# A nanobody against a halobacterial thioredoxin

The starting design is a nanobody that lays its CDR3 along a loop of the target, a thiol-disulfide isomerase/thioredoxin from Halobacteria, while CDR1 and the framework meet a neighbouring helical patch. All structures and all effects on binding described here are computed, not measured.

Target sequence: MNGAFEKPHRLDTGDELDDLVADHDVVLVDFYTKGCTLCQSIEPVVGNVARATDATVAMLNPQTDLDLVEEYDIQSVPTLLLFEGGEPVARMASGFEGTESVVVFVTENSSAERR

Starting nanobody: EVQLVESGGGVVQPGGSLRLSCAASGFTVGDNVMYWYRQAAGIERELIASIDPEGITYYVDSVKGRFTISRDNSENTMYLQMNSLRAEDTGLYYCAKLDLIPINPGGESFRVRIVWGQGTLVTVSS

Predicted starting complex, target first:
């Protein structure tokens, strides 16, 4: 068991996102906004993913950096965007998903593995 | 219909001042995070300032201390006071917001869209 997991990173800017995806092999990013109840419900799910996989997990409110909305074509919140090697490889914007569903999403679309 | 209209741009000498306005309709300025961006010729637009509903402001380092974002909720208008203008401040200035459109009636999730004004030109030249 690798005990070196990180809690989800709270990001404020696209520069912080760029740094994170450059520094980590696989990054799952949860795009959210305040006042979004499904975003709030999915927050513990992405926390569980950080514990259950070796992917790095981050949360980002695109209202802090509107350029991210255009750069990654974010059309809704919540949106989960999966990065590998610094590039987007998959996204999930289908509504509420439980921990197992998101773990499968991460491990099937990247080199990240279950812990 | 959400709309943003900028005004107040013009030609000014270095060291001069301008006040830009962003008149909003279709939403309440004070309930939203509001942004000023600028775009110089041949460069991607950049965020320069923002103000949130609590009145907390952000400024990029290059304008900090020279520019002031503010709003007047009774006029539903945001402002950018620009002082000590420099040649590098020349560009097209936009106000913007992220528009959140409920996907379902309960407001559980949102479609997002950036709303931009048409821009107002600021030229700083001797």
């Amino acid at each position: 068991m690798n005990g070196a997991f990180e809690k989800p990173h709270r990001l404020d800017t696209g520069d912080e996102l760029d740094d994170l995806v450059a520094d980590h092999d696989v990054v799952l990013v949860d795009f959210y906004t305040k006042g979004c109840t499904l975003c709030q419900s999915i927050e513990p799910v992405v926390g569980n993913v950080a514990r259950a996989t070796d992917a790095t997990v981050a949360m980002l409110n695109p209202q802090t950096d509107l350029d991210l909305v255009e750069e990654y074509d974010i059309q809704s919140v919540p949106t989960l965007l999966l990065f590998e090697g610094g590039e987007p490889v998959a996204r999930m914007a289908s509504g509420f998903e439980g921990t197992e569903s998101v773990v499968v999403f991460v491990t099937e679309n990247s080199s990240a593995e279950r812990r | 219909e959400v709309q943003l209209v900028e005004s107040g741009g013009g030609v000014v000498q270095p060291g001069g001042s301008l006040r830009l306005s962003c008149a909003a309709s279709g939403f309440t300025v004070g309930d939203n995070v509001m942004y000023w961006y600028r775009q110089a010729a041949g460069i991607e637009r950049e965020l320069i300032a923002s103000i949130d509903p609590e009145g907390i402001t952000y400024y990029v380092d290059s304008v900090k201390g020279r520019f002031t974002i503010s709003r007047d909720n009774s006029e539903n208008t945001m402002y950018l006071q620009m002082n000590s203008l420099r040649a590098e401040d020349t560009g097209l200035y936009y106000c913007a917001k992220l528009d959140l459109i409920p996907i379902n009636p309960g407001g559980e999730s949102f479609r997002v869209r950036i709303v931009w004004g048409q821009g107002t030109l600021v030229t700083v030249s001797s």

Numbering runs sequentially along each chain, without an antibody scheme. The binder's Phe110 and Val112 form backbone hydrogen bonds with target Val77 and Gln75, as its Glu108 does with target Leu38. Binder Tyr35, Tyr37, Leu98 and Ile114 gather around the target's Leu66, and framework Arg45 makes a salt bridge to target Glu70.

## Trial 1: glutamate in place of Asp31

Asp31, in CDR1, has no lasting contact with the target. The variant scores about level with the starting design, which remains the incumbent. Glutamate finds no partner either, so the longer acid probably just faces solvent.

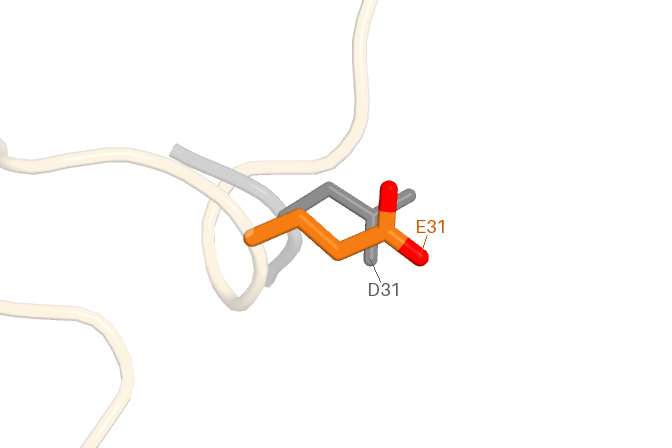
Glutamate in place of Asp31, with the old side chain gray and the new one orange; target residues, blue in close-ups, are too distant to appear. The close-ups each come from a single predicted structure, whose polar contacts are dashed; the description keeps to bonds found in a majority of the models.

## Trial 2: isoleucine in place of Val33, glycine in place of Asn104

Val33 in CDR1 grazes target Gln63, while Asn104 in CDR3 makes no persistent contact. The pair comes out ahead in the prediction and becomes the incumbent. Ile33 now rests against Gln63, Gly104 stays free, and binder Glu108 gains a backbone hydrogen bond to target Thr37. Isoleucine's extra carbon may close a small gap, but neither change can be credited alone.

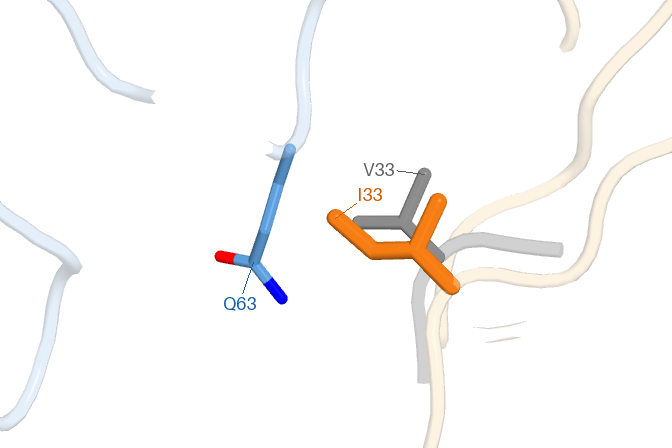
Isoleucine in place of Val33, beside target Gln63.

## Trial 3: histidine in place of Val112, tyrosine in place of Ile114

Within CDR3, Val112 lies along the target loop from Ile74 to Val77, and Ile114 touches the target helix at Leu66, Val69 and Glu70. This variant scores far below the incumbent and is dropped. It cannot be placed reliably on the target. Two rings may be too bulky here, though their effects are not separated.

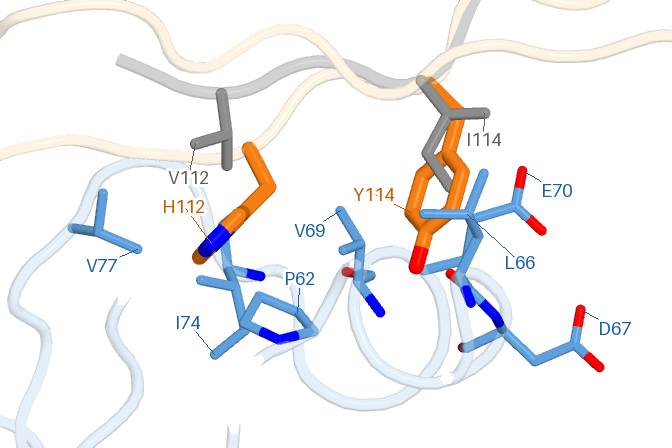
Histidine and tyrosine in place of Val112 and Ile114, overlaid on the incumbent's pose near target Leu66, Val69 and Ile74.

## Trial 4: glycine in place of Ser109

Ser109 of CDR3 leans on target Leu38. Glycine scores above the incumbent and is carried forward. It only brushes target Leu38, Val77 and Pro78, and binder Glu108 loses its bond to target Thr37. These contacts do not explain the gain.

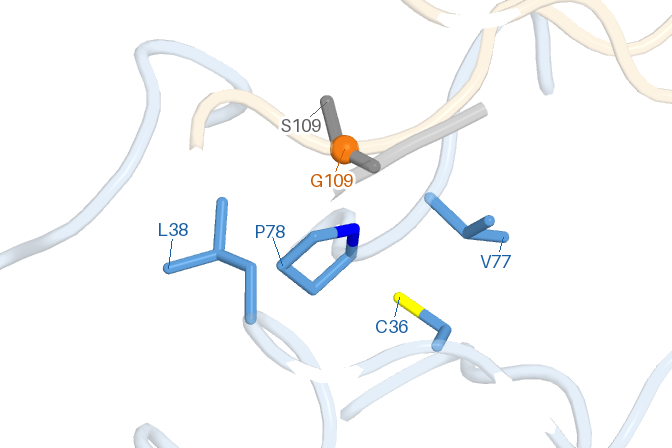
Glycine in place of Ser109, with target Cys36, Leu38, Val77 and Pro78.

## Trial 5: glycine in place of Tyr35

Tyr35 in CDR1 hydrogen-bonds to the backbone of target Gln63 and covers target Leu66. The prediction puts glycine far behind, so tyrosine stays. No dependable binding arrangement emerges, probably because both the ring's packing and the hydroxyl's bond are gone.

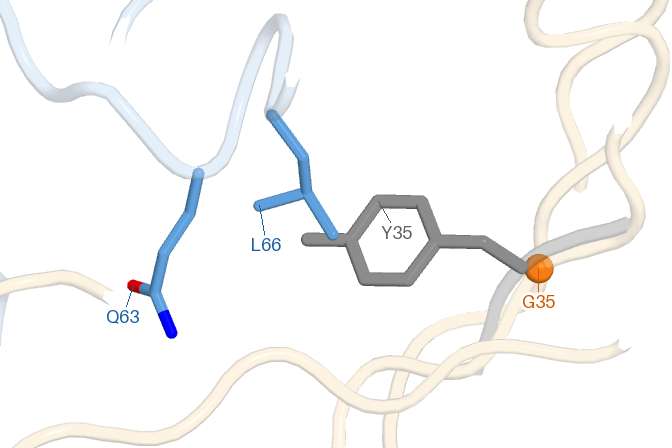
Glycine in place of Tyr35, overlaid on the incumbent's pose beside target Gln63 and Leu66.

## Trial 6: arginine in place of Gly109

Gly109 skims target Leu38, Val77 and Pro78. Arginine comes out roughly even in the prediction, and the incumbent keeps glycine. Arg109 settles against Leu38, binder Glu108 regains its bond to target Thr37, and binder Phe110 reaches target Gly35. There seems to be room for a long side chain, but the added contacts bring no clear advantage.

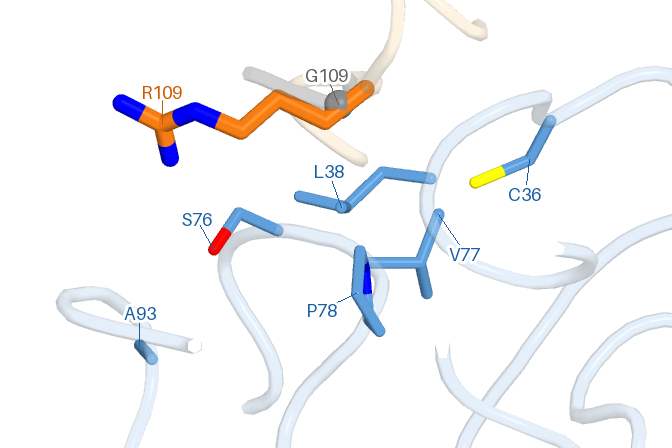
Arginine in place of Gly109, near target Leu38, Val77 and Pro78.

## Trial 7: asparagine in place of Tyr35, tyrosine in place of Arg111

Tyr35 spans target Gln63 and Leu66, whereas Arg111 in CDR3 only grazes target Gln75 and Ser76. Together the changes score far below the incumbent, and neither is kept. The model finds no convincing placement. Asparagine is probably too short to do tyrosine's job, though Tyr111 may share the blame.

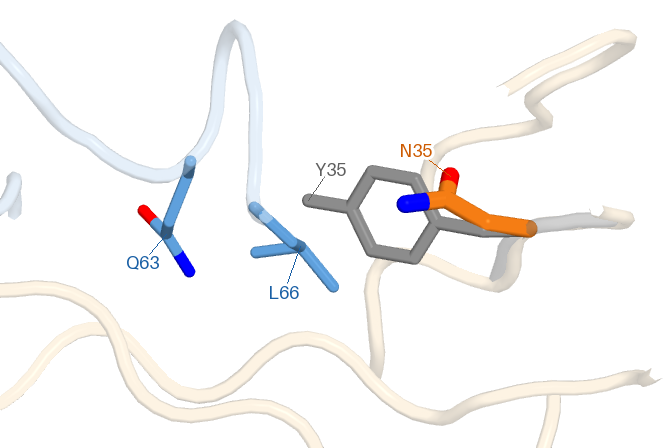
Asparagine in place of Tyr35, superimposed on the incumbent's pose with target Gln63 and Leu66.

## Trial 8: aspartate in place of Tyr35, glutamate in place of Ile114

Both original residues touch target Leu66, with Ile114 also meeting target Val69 and Glu70. The variant falls far behind in the prediction and is set aside. Its position on the target is uncertain. Carboxylates would plausibly be costly to bury on this nonpolar patch, especially beside the target's acidic Asp67 and Glu70.

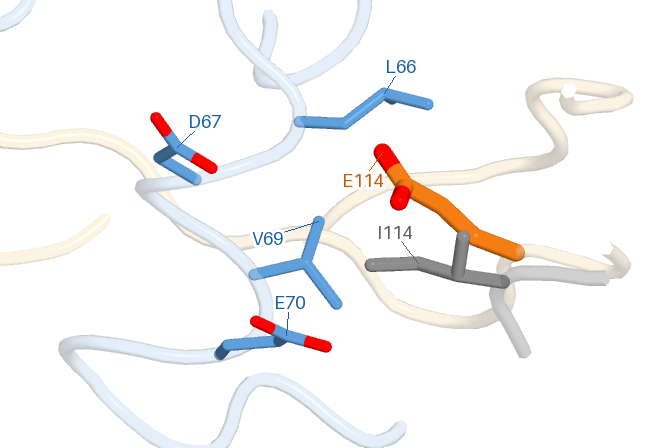
Glutamate in place of Ile114, overlaid on the incumbent's pose near target Leu66, Asp67, Val69 and Glu70.

## Trial 9: tyrosine in place of Ile114

Here Ile114, seated against target Leu66, Val69 and Glu70, changes alone. Tyrosine scores far below the incumbent and is discarded. With no trustworthy complex, crowding against the helix is only a likely explanation. This change suffices for a loss like that of trial 3, leaving the effect of His112 unknown.

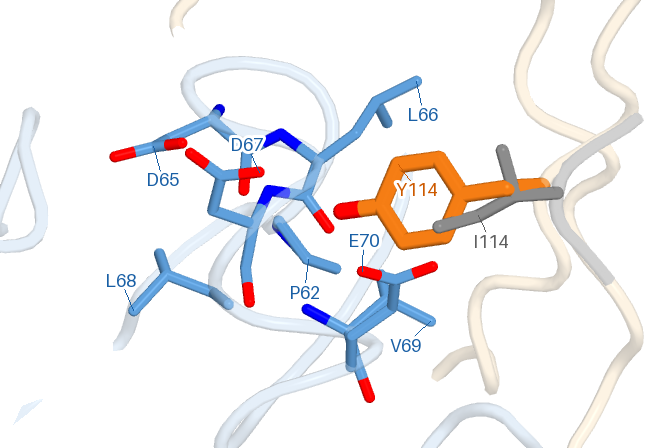
Tyrosine in place of Ile114, superimposed on the incumbent's pose by target Leu66, Val69 and Glu70.

## Trial 10: tyrosine in place of Leu100

Leu100 in CDR3 rests on target Thr33. The change comes out far behind in the prediction, and leucine stays. Tyr100 keeps that contact, reaches target Gln63 and Val77, and hydrogen-bonds to target Asn61. Elsewhere, binder Tyr37 loses a hydrogen bond to target Leu66's backbone, binder Val112 trades target Ile74 for Val69, and binder Leu98 picks up target Pro62. The larger ring may earn its contacts by shifting the rest of the interface.

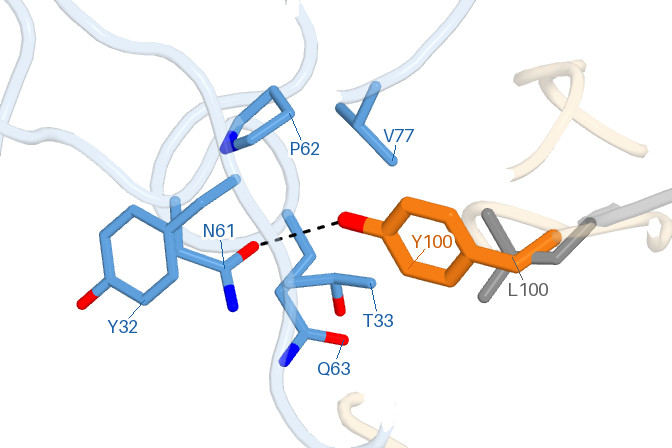
Tyrosine in place of Leu100, among target Thr33, Asn61, Gln63 and Val77.

## Trial 11: alanine in place of Gly109

Gly109 sits lightly against target Leu38, Val77 and Pro78. Alanine scores below the incumbent, so glycine remains. It makes the same glancing contacts and another with target Cys36. These do not account for the loss, and simple crowding is unlikely given that arginine is tolerated.

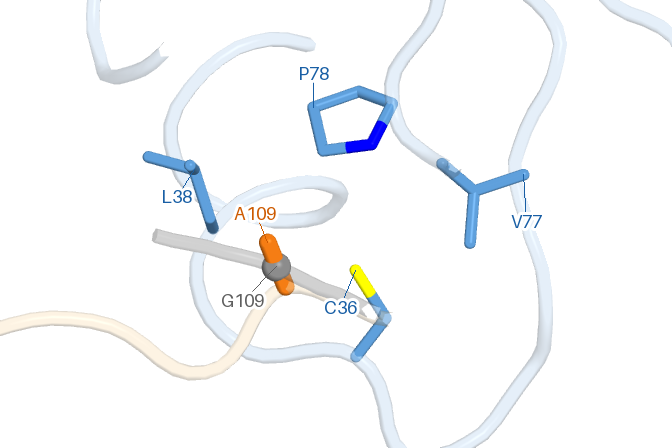
Alanine in place of Gly109, with target Cys36, Leu38, Val77 and Pro78.

## Trial 12: tryptophan in place of Tyr35

Tyr35 offers its ring to target Leu66 and a hydrogen bond to target Gln63. Tryptophan comes out behind in the prediction and is not adopted. It lies against target Thr64, Asp65 and Leu66 but lacks the Gln63 bond. Binder Tyr37 switches its hydrogen bond from target Leu66 to Asp67, while binder Leu98 and Val112 alter their contacts as in trial 10. An aromatic ring apparently preserves only part of tyrosine's role.

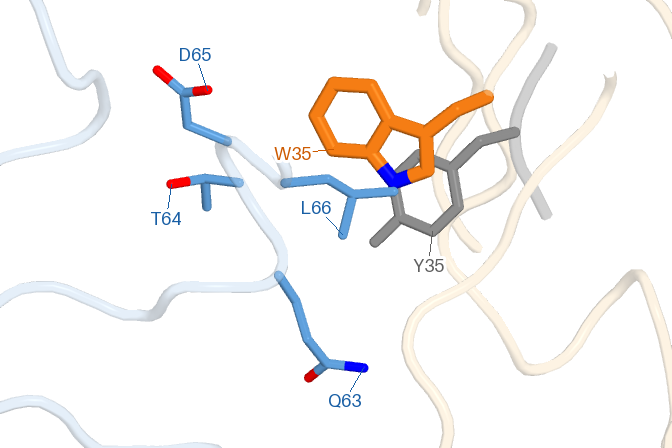
Tryptophan in place of Tyr35, beside target Gln63, Thr64, Asp65 and Leu66.

## Trial 13: glutamine in place of Val112, valine in place of Ile114

Val112 nestles along the target loop, bonding to Gln75's backbone, and Ile114 covers the adjacent helix. The prediction leaves this pair far behind, and the incumbent stands. No reliable docking is found. Glutamine may bring an amide into a nonpolar spot, or valine may leave a gap; the trial cannot distinguish them.

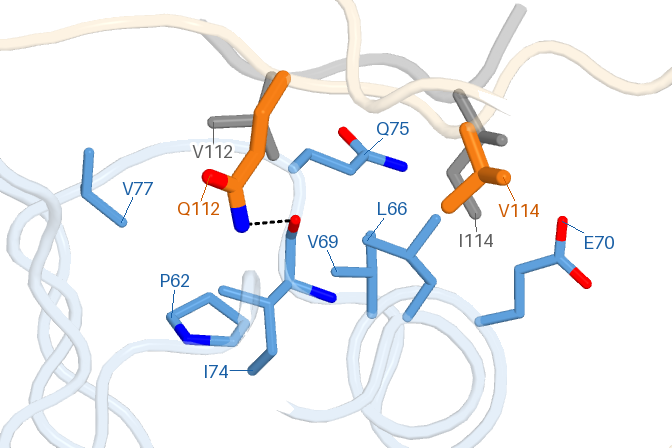
Glutamine and valine in place of Val112 and Ile114, overlaid on the incumbent's pose near target Leu66, Val69, Gln75 and Val77.

## Trial 14: alanine in place of Tyr35

The side chain that engages target Gln63 and Leu66 becomes a methyl group. This scores far below the incumbent, which retains tyrosine. Ala35 has no sustained contact with the target, presumably because it cannot reach.

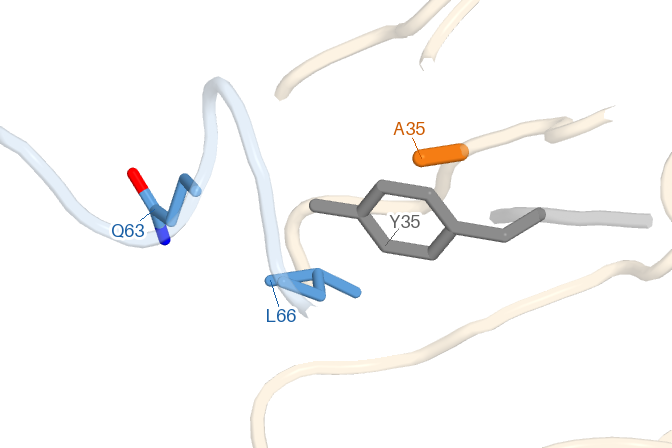
Alanine in place of Tyr35, with target Gln63 and Leu66.

## Trial 15: leucine in place of Phe110

Phe110 of CDR3 sits against target Cys36 and Val77 and pairs with the latter's backbone. Leucine scores above the incumbent and is kept. It preserves those contacts while the framework gains others: Tyr37 hydrogen-bonds to target Asp65, Leu47 touches the same residue, and Arg45 adds a salt bridge to target Asp67. The smaller side chain may let the nanobody settle more closely.

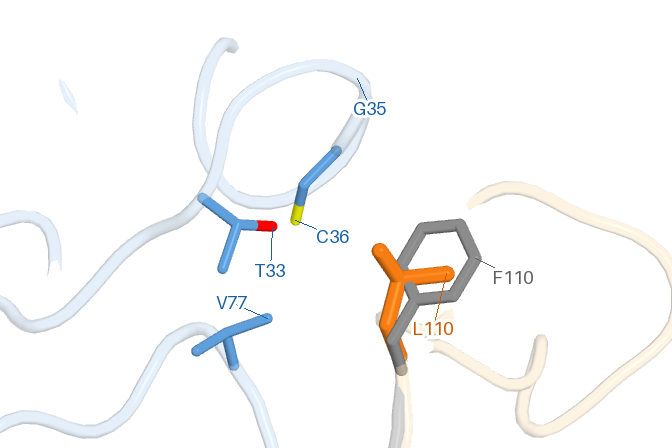
Leucine in place of Phe110, near target Thr33, Gly35, Cys36 and Val77.

## The design with Ile33, Gly104, Gly109 and Leu110

The best design overall carries these four changes and comes out far ahead of the start in the prediction.

Final nanobody: EVQLVESGGGVVQPGGSLRLSCAASGFTVGDNIMYWYRQAAGIERELIASIDPEGITYYVDSVKGRFTISRDNSENTMYLQMNSLRAEDTGLYYCAKLDLIPIGPGGEGLRVRIVWGQGTLVTVSS

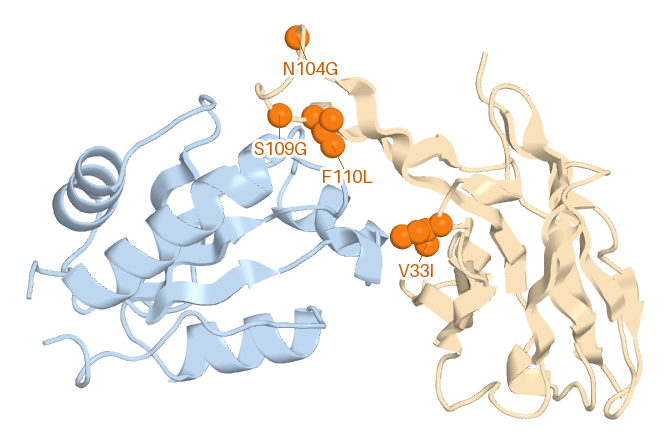
The final complex, with the target pale blue, the binder pale orange and the side chains that differ from the start as orange spheres.

## What this target wants from a binder

The predictions favor a binder that pairs its CDR3 backbone with target Gln75 and Val77 and surrounds target Leu66 with nonpolar surface. Aliphatic side chains suit CDR3: leucine at 98, 100 and 110, valine at 112 and isoleucine at 114, although 98 is never varied and 112 never alone. Binder position 35 favors tyrosine over every alternative tried, probably for its combination of ring and hydroxyl. Framework Tyr37 and Arg45 supply polar partners for the target's nearby acids. Binder Ile33 and Gly104 are favored as a pair, and glycine or arginine serves at 109.

The predictions argue against tyrosine at binder positions 100 and 114, small residues at 35, and acids at 35 and 114 together. Extra contacts at one position are a poor guide unless the rest of the interface holds.